# Designing a minibinder against a thioredoxin surface

A protein surface that mixes hydrophobic and charged side chains poses a double problem: a partner has to shield the nonpolar groups from water while leaving the charges solvated or paired. The target here, a thioredoxin from Eubacteriales, presents such a site to a helical minibinder of 84 residues. All structures and outcomes below are computed, and none has been measured.

Target sequence: MISVITGETFENEVIKSKEPVLVDFFATWCGPCKMVGPVLEKLSDDYSGKVKFTKLDIDKAEQLAIKHNVFSVPSMLIFKNGEEVGRIVGALPPTEISKKIDELI

Starting binder: SNNGYNDPALGESPAVQRVFERLVALVDDEDIEKIARVFRLYRELDAETRRRLREEIRRVAEENDDPREAIDEMIRILEEAVAQ

In the starting model, binder helix 1 lays F20, E21 and V24 against target F71, with V24 also reaching target I66 and K67. From helix 2, I32 and I35 meet target I66, F39 meets target F71, and R43 rests on target W29. Salt bridges join binder D29 to target K67 and binder R40 to target E62. Each mutant is made from the best design so far and compared with it.

## Around target F71 and W29

The mutant F20T/F39L shows a large decrease in predicted affinity. Both binder rings originally lie against target F71, and with smaller side chains in their place the binder has no reliable modelled position. Lost hydrophobic coverage is a plausible cause, but this pair cannot show which change is responsible.

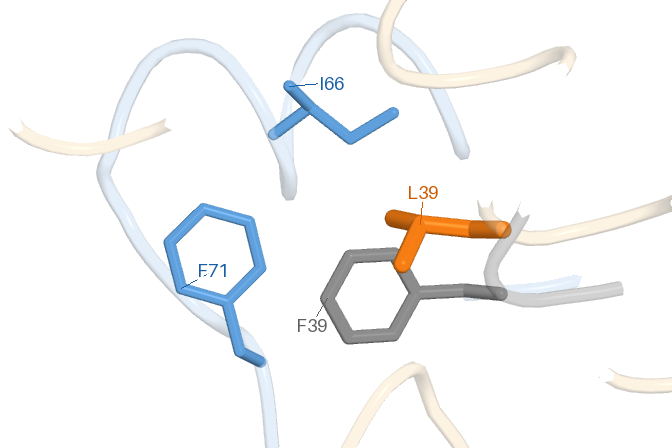
The F39L change near target I66 and F71, with the old side chain gray, the new one orange and target residues blue. The close-ups each come from a single predicted structure, whose polar contacts are dashed; a bond that most other predictions lack is treated as absent in the text.

With Y5R, predicted affinity is essentially unchanged. The binder's loop tyrosine only grazes target W29, and arginine does the same, so there seems little to gain or lose. The change is not kept.

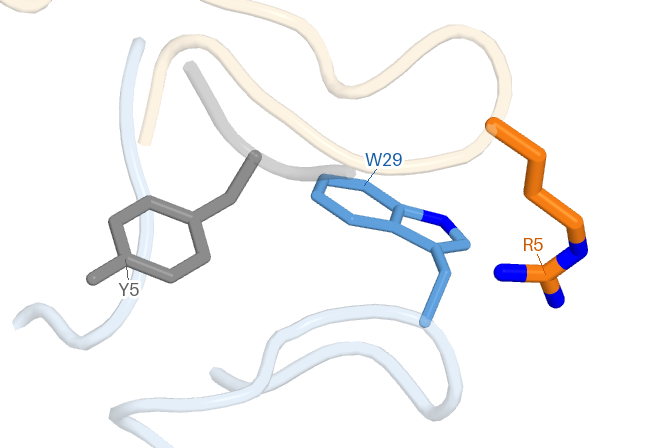
Y5R beside target W29, with the old binder laid onto the new pose.

E21A leaves predicted affinity about where it was. Binder E21 lies against target F71, whereas the short alanine just brushes target N69 and F71. The glutamate's packing therefore appears dispensable, though removing it brings no advantage.

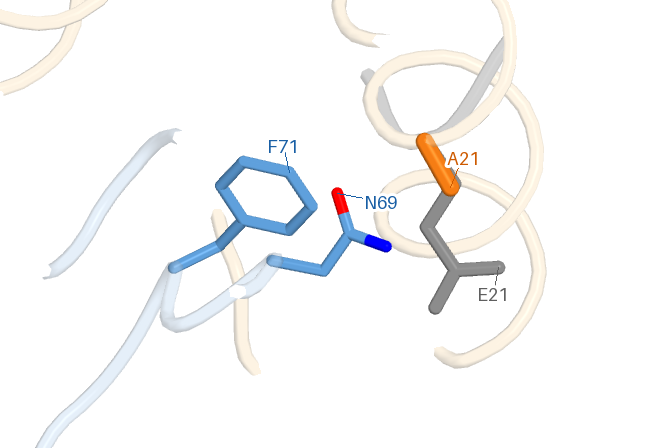
E21A beside target N69 and F71.

For Q17K/I32R, predicted affinity decreases sharply. Binder Q17 has only a glancing contact with target F71, but I32 nestles against target Q63, I66 and K67. The mutant yields no dependable complex. Putting a long, charged arginine where isoleucine packs is the likelier problem, although neither change is tested alone.

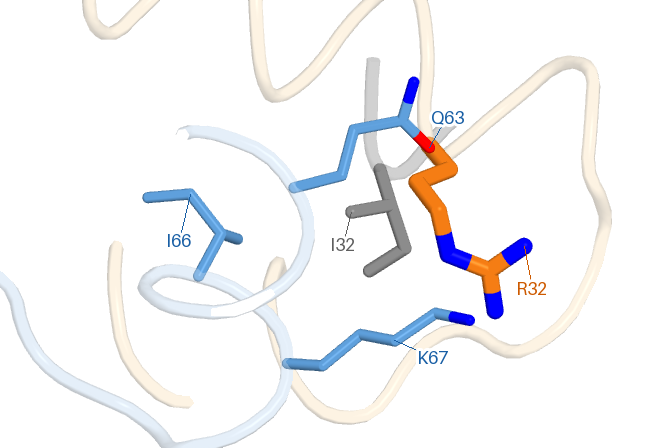
I32R laid onto the earlier design's pose, with target Q63, I66 and K67.

Q17E/E21N brings a large decrease in predicted affinity. Binder position 17 goes from grazing target F71 to packing against it, while position 21 withdraws to light contact with target N69 and F71. Alanine at 21 withdraws similarly without penalty, so the contacts alone do not explain the result. A carboxylate at 17 may be costly to strip of water, or asparagine may weaken the helix.

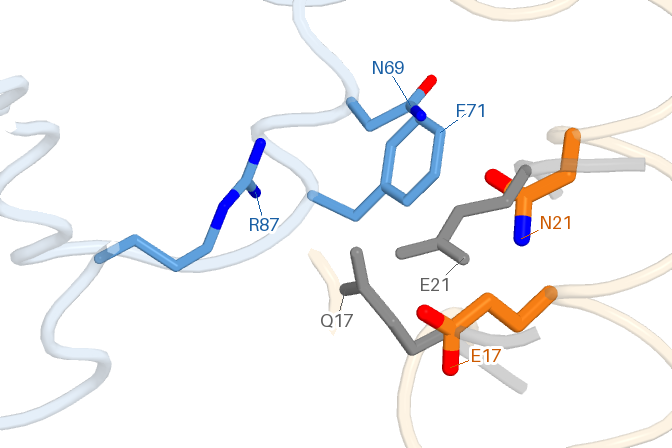
Q17E and E21N with target N69, F71 and R87.

## Target E62, I66 and K67

Predicted affinity decreases with R40H. The binder arginine's salt bridge to target E62 becomes a hydrogen bond from the shorter, mostly neutral histidine. The binder also shifts, so that its R43 pairs with target E62 and its I32 leaves target K67. The substitute salt bridge apparently does not make up for the original arrangement.

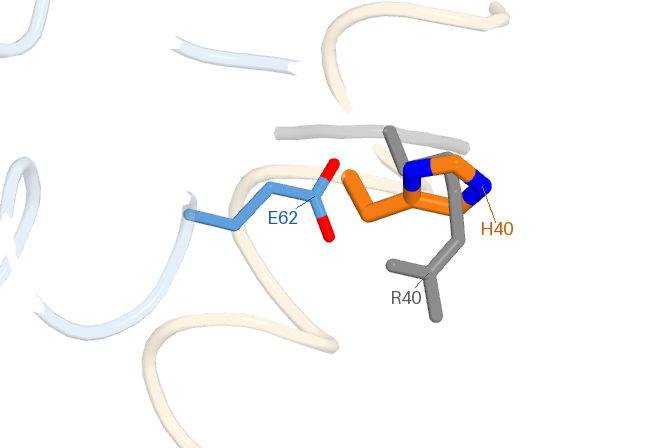
R40H beside target E62.

The change I35M causes a steep decrease in predicted affinity. Binder I35 sits against target I66, and with methionine the binder can no longer be placed with confidence. Both side chains are hydrophobic, which suggests that shape matters here: a compact, branched isoleucine may fit where a longer, flexible chain does not.

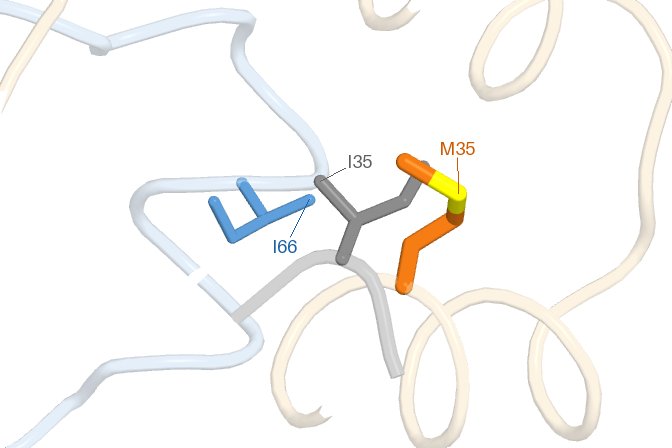
I35M beside target I66.

In the V24K mutant, predicted affinity decreases greatly. The binder valine spans target I66, K67 and F71, while lysine gives no trustworthy arrangement of the two chains. It would probably bring a positive charge into a nonpolar contact, close to the like charge of target K67.

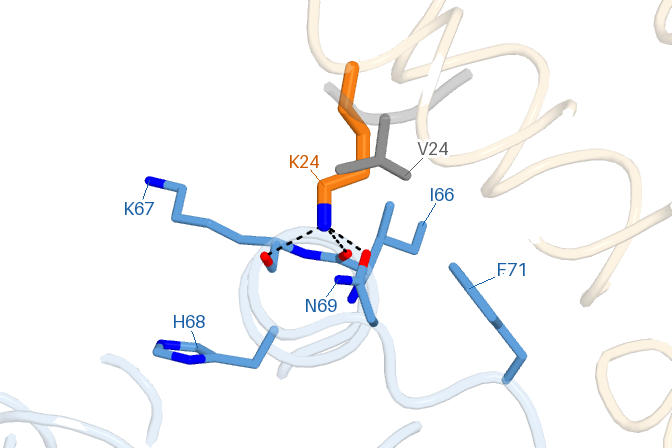
V24K among target I66, K67, H68, N69 and F71.

## Binder rings facing target F71

F20W decreases predicted affinity by a wide margin. Tryptophan packs against target F71 just as binder F20 does, so no lost contact accounts for this. The larger indole may fit less well between the binder's helices and the target.

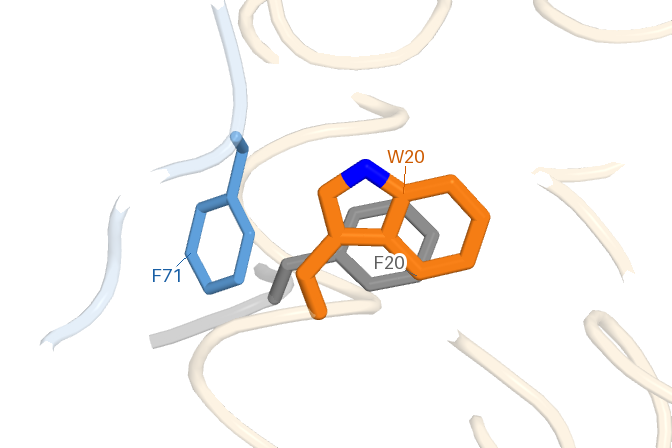
F20W beside target F71.

With F20H, the decrease in predicted affinity is again large. The binder phenylalanine's contact with target F71 gives way to a complex too uncertain to interpret. Histidine is smaller and more polar, and taken with tryptophan it suggests that aromatic character alone is not enough.

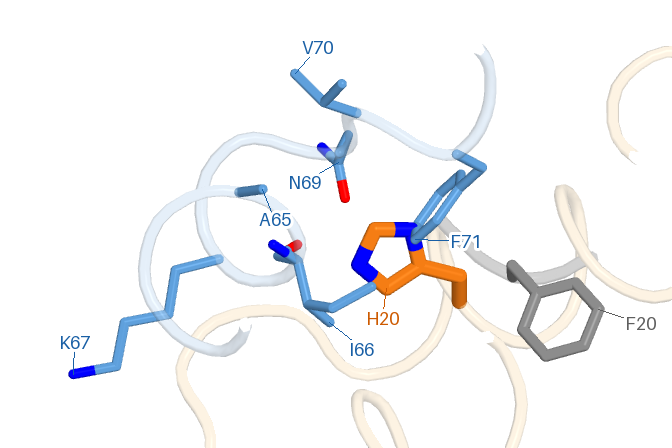
F20H laid onto the earlier design's pose, with target residues including I66, V70 and F71.

F39L/R40V decreases predicted affinity. Binder L39 touches target I66 as well as F71, extending the phenylalanine's contact, but V40 hardly reaches target E62 and cannot form a salt bridge. The missing charge pair is a reasonable suspect, though this mutant does not separate the changes. The starting binder remains the best design so far.

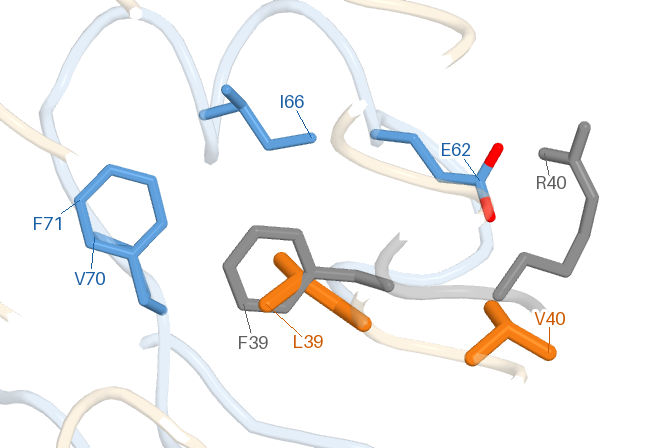
F39L and R40V with target E62, I66, V70 and F71.

F39L alone increases predicted affinity, and it is carried forward. Where binder F39 meets target F71, leucine meets both I66 and F71, perhaps because its branched tip settles more easily between them. This result also clarifies the earlier pairs containing F39L: in the presence of leucine, the losses trace to F20T and R40V. A useful change can be hidden by its companion.

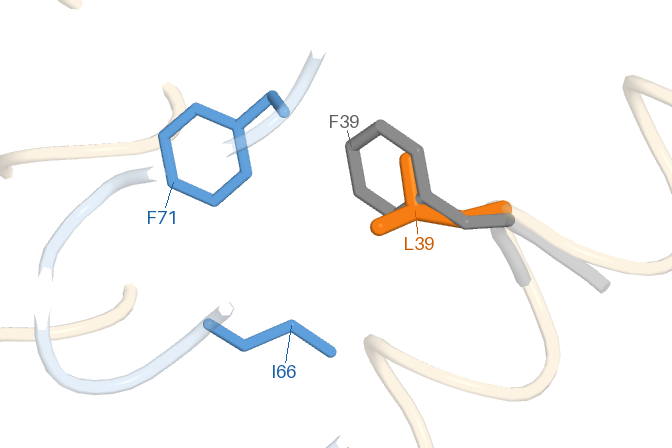
F39L with target I66 and F71.

## Helix 1 and the binder's periphery

Adding S13N to the F39L design makes no appreciable difference to predicted affinity. Neither side chain at this binder loop position keeps a contact with the target. The pose moves and binder P8 comes to rest on target W29, without evident benefit, so serine stays.

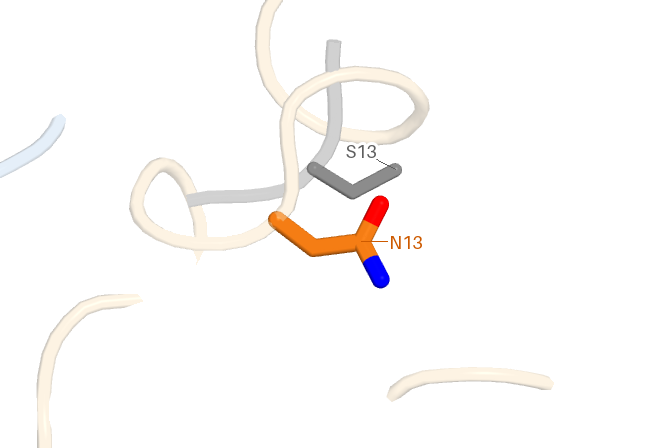
S13N, with no target residue near enough to be drawn.

Predicted affinity decreases strongly for Q17F/V24F. In the best design so far, binder Q17 hydrogen-bonds to the backbone of target N69 and lies against target F71, while V24 contacts target I66 and F71. The mutant has no well-defined placement. Phenylalanine cannot supply that hydrogen bond at 17 and may be too bulky at 24, and either could contribute.

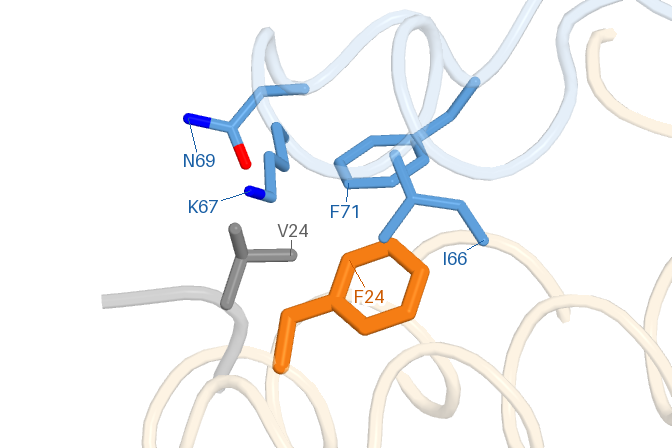
V24F with target I66, K67, N69 and F71.

The A47P mutant has about the same predicted affinity and is not retained. This position in binder helix 3 makes no lasting target contact before or after the change. Proline often disrupts helices, but any local effect here does not seem to reach the interface.

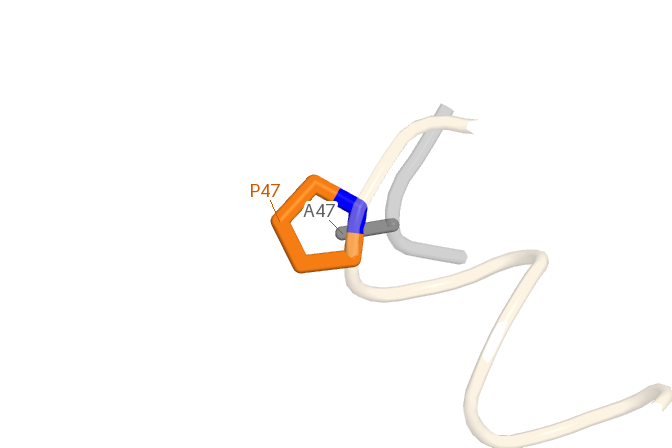
A47P, with no target residue close enough to appear.

F20N produces a large decrease in predicted affinity. A small polar amide replaces the binder ring that lies on target F71, and no convincing complex emerges. Threonine, histidine, asparagine and tryptophan all fare poorly at 20, which suggests a need for both the size and the nonpolar face of phenylalanine.

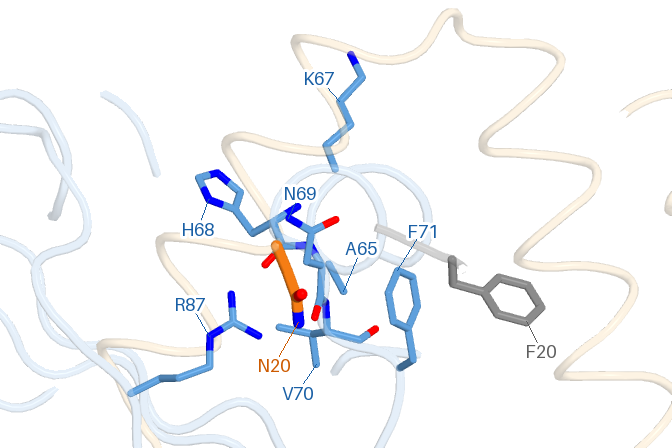
F20N laid onto the earlier design's pose, with target residues including N69, V70 and F71.

With V27G/E44K, predicted affinity increases, and both changes are kept. Neither binder position, 27 in a loop or 44 in helix 2, holds a target contact in either version. Instead the pose shifts: binder E21 and I35 gain packing against target F71, while hydrogen bonds are lost between the backbones of binder G11 and target F71, and between binder Q17 and the backbone of target N69. Glycine may let the helices readjust, or lysine may complement the target's acidic residues from a distance. The effect appears indirect and cannot be assigned to either change.

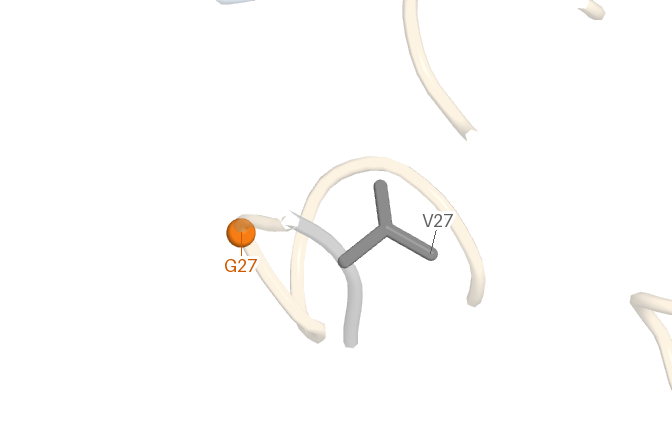
V27G, with no target residue near enough to be shown.

## The interface as a whole

The best design overall is V27G/F39L/E44K, whose predicted affinity is far higher than that of the starting binder.

Final sequence: SNNGYNDPALGESPAVQRVFERLVALGDDEDIEKIARVLRLYRKLDAETRRRLREEIRRVAEENDDPREAIDEMIRILEEAVAQ

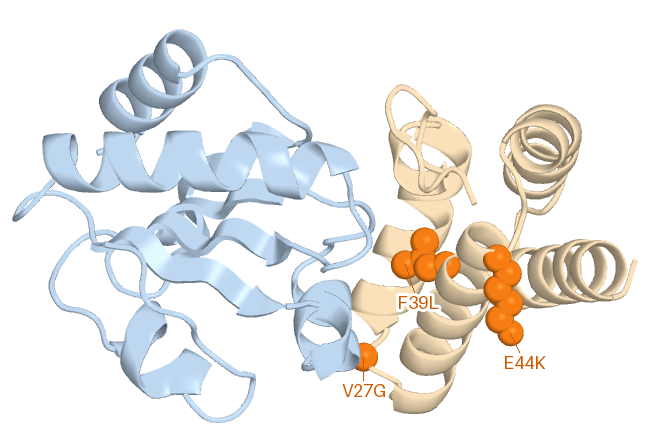
The final complex, with the target pale blue, the binder pale orange and side chains that differ from the start as orange spheres.

This complex is modelled with confidence and centers on target I66 and F71. Binder Q17, F20 and E21 lie against F71, I32 and L39 against I66, and V24 and I35 against both. Around them, binder D29, R40 and R43 form salt bridges with target K67, E62 and D59, respectively. Binder E33 hydrogen-bonds to target Q63, although it sits near the like charge of target E62. At the edge, binder Y5 rests on target G31 and P32, and binder A9 on target S72.

The predictions thus favor a binder that covers target I66 and F71 with closely fitted nonpolar side chains: phenylalanine at 20, valine at 24, isoleucine at 35 and probably at 32, and leucine in preference to phenylalanine at 39. They also favor arginine at 40, long enough and suitably charged to pair with target E62. Binder positions 5, 13, 21 and 47 each tolerate the single change tried there. The predictions argue against adding charge or polarity to the hydrophobic center, enlarging or reshaping its side chains, and giving up the salt bridge from position 40.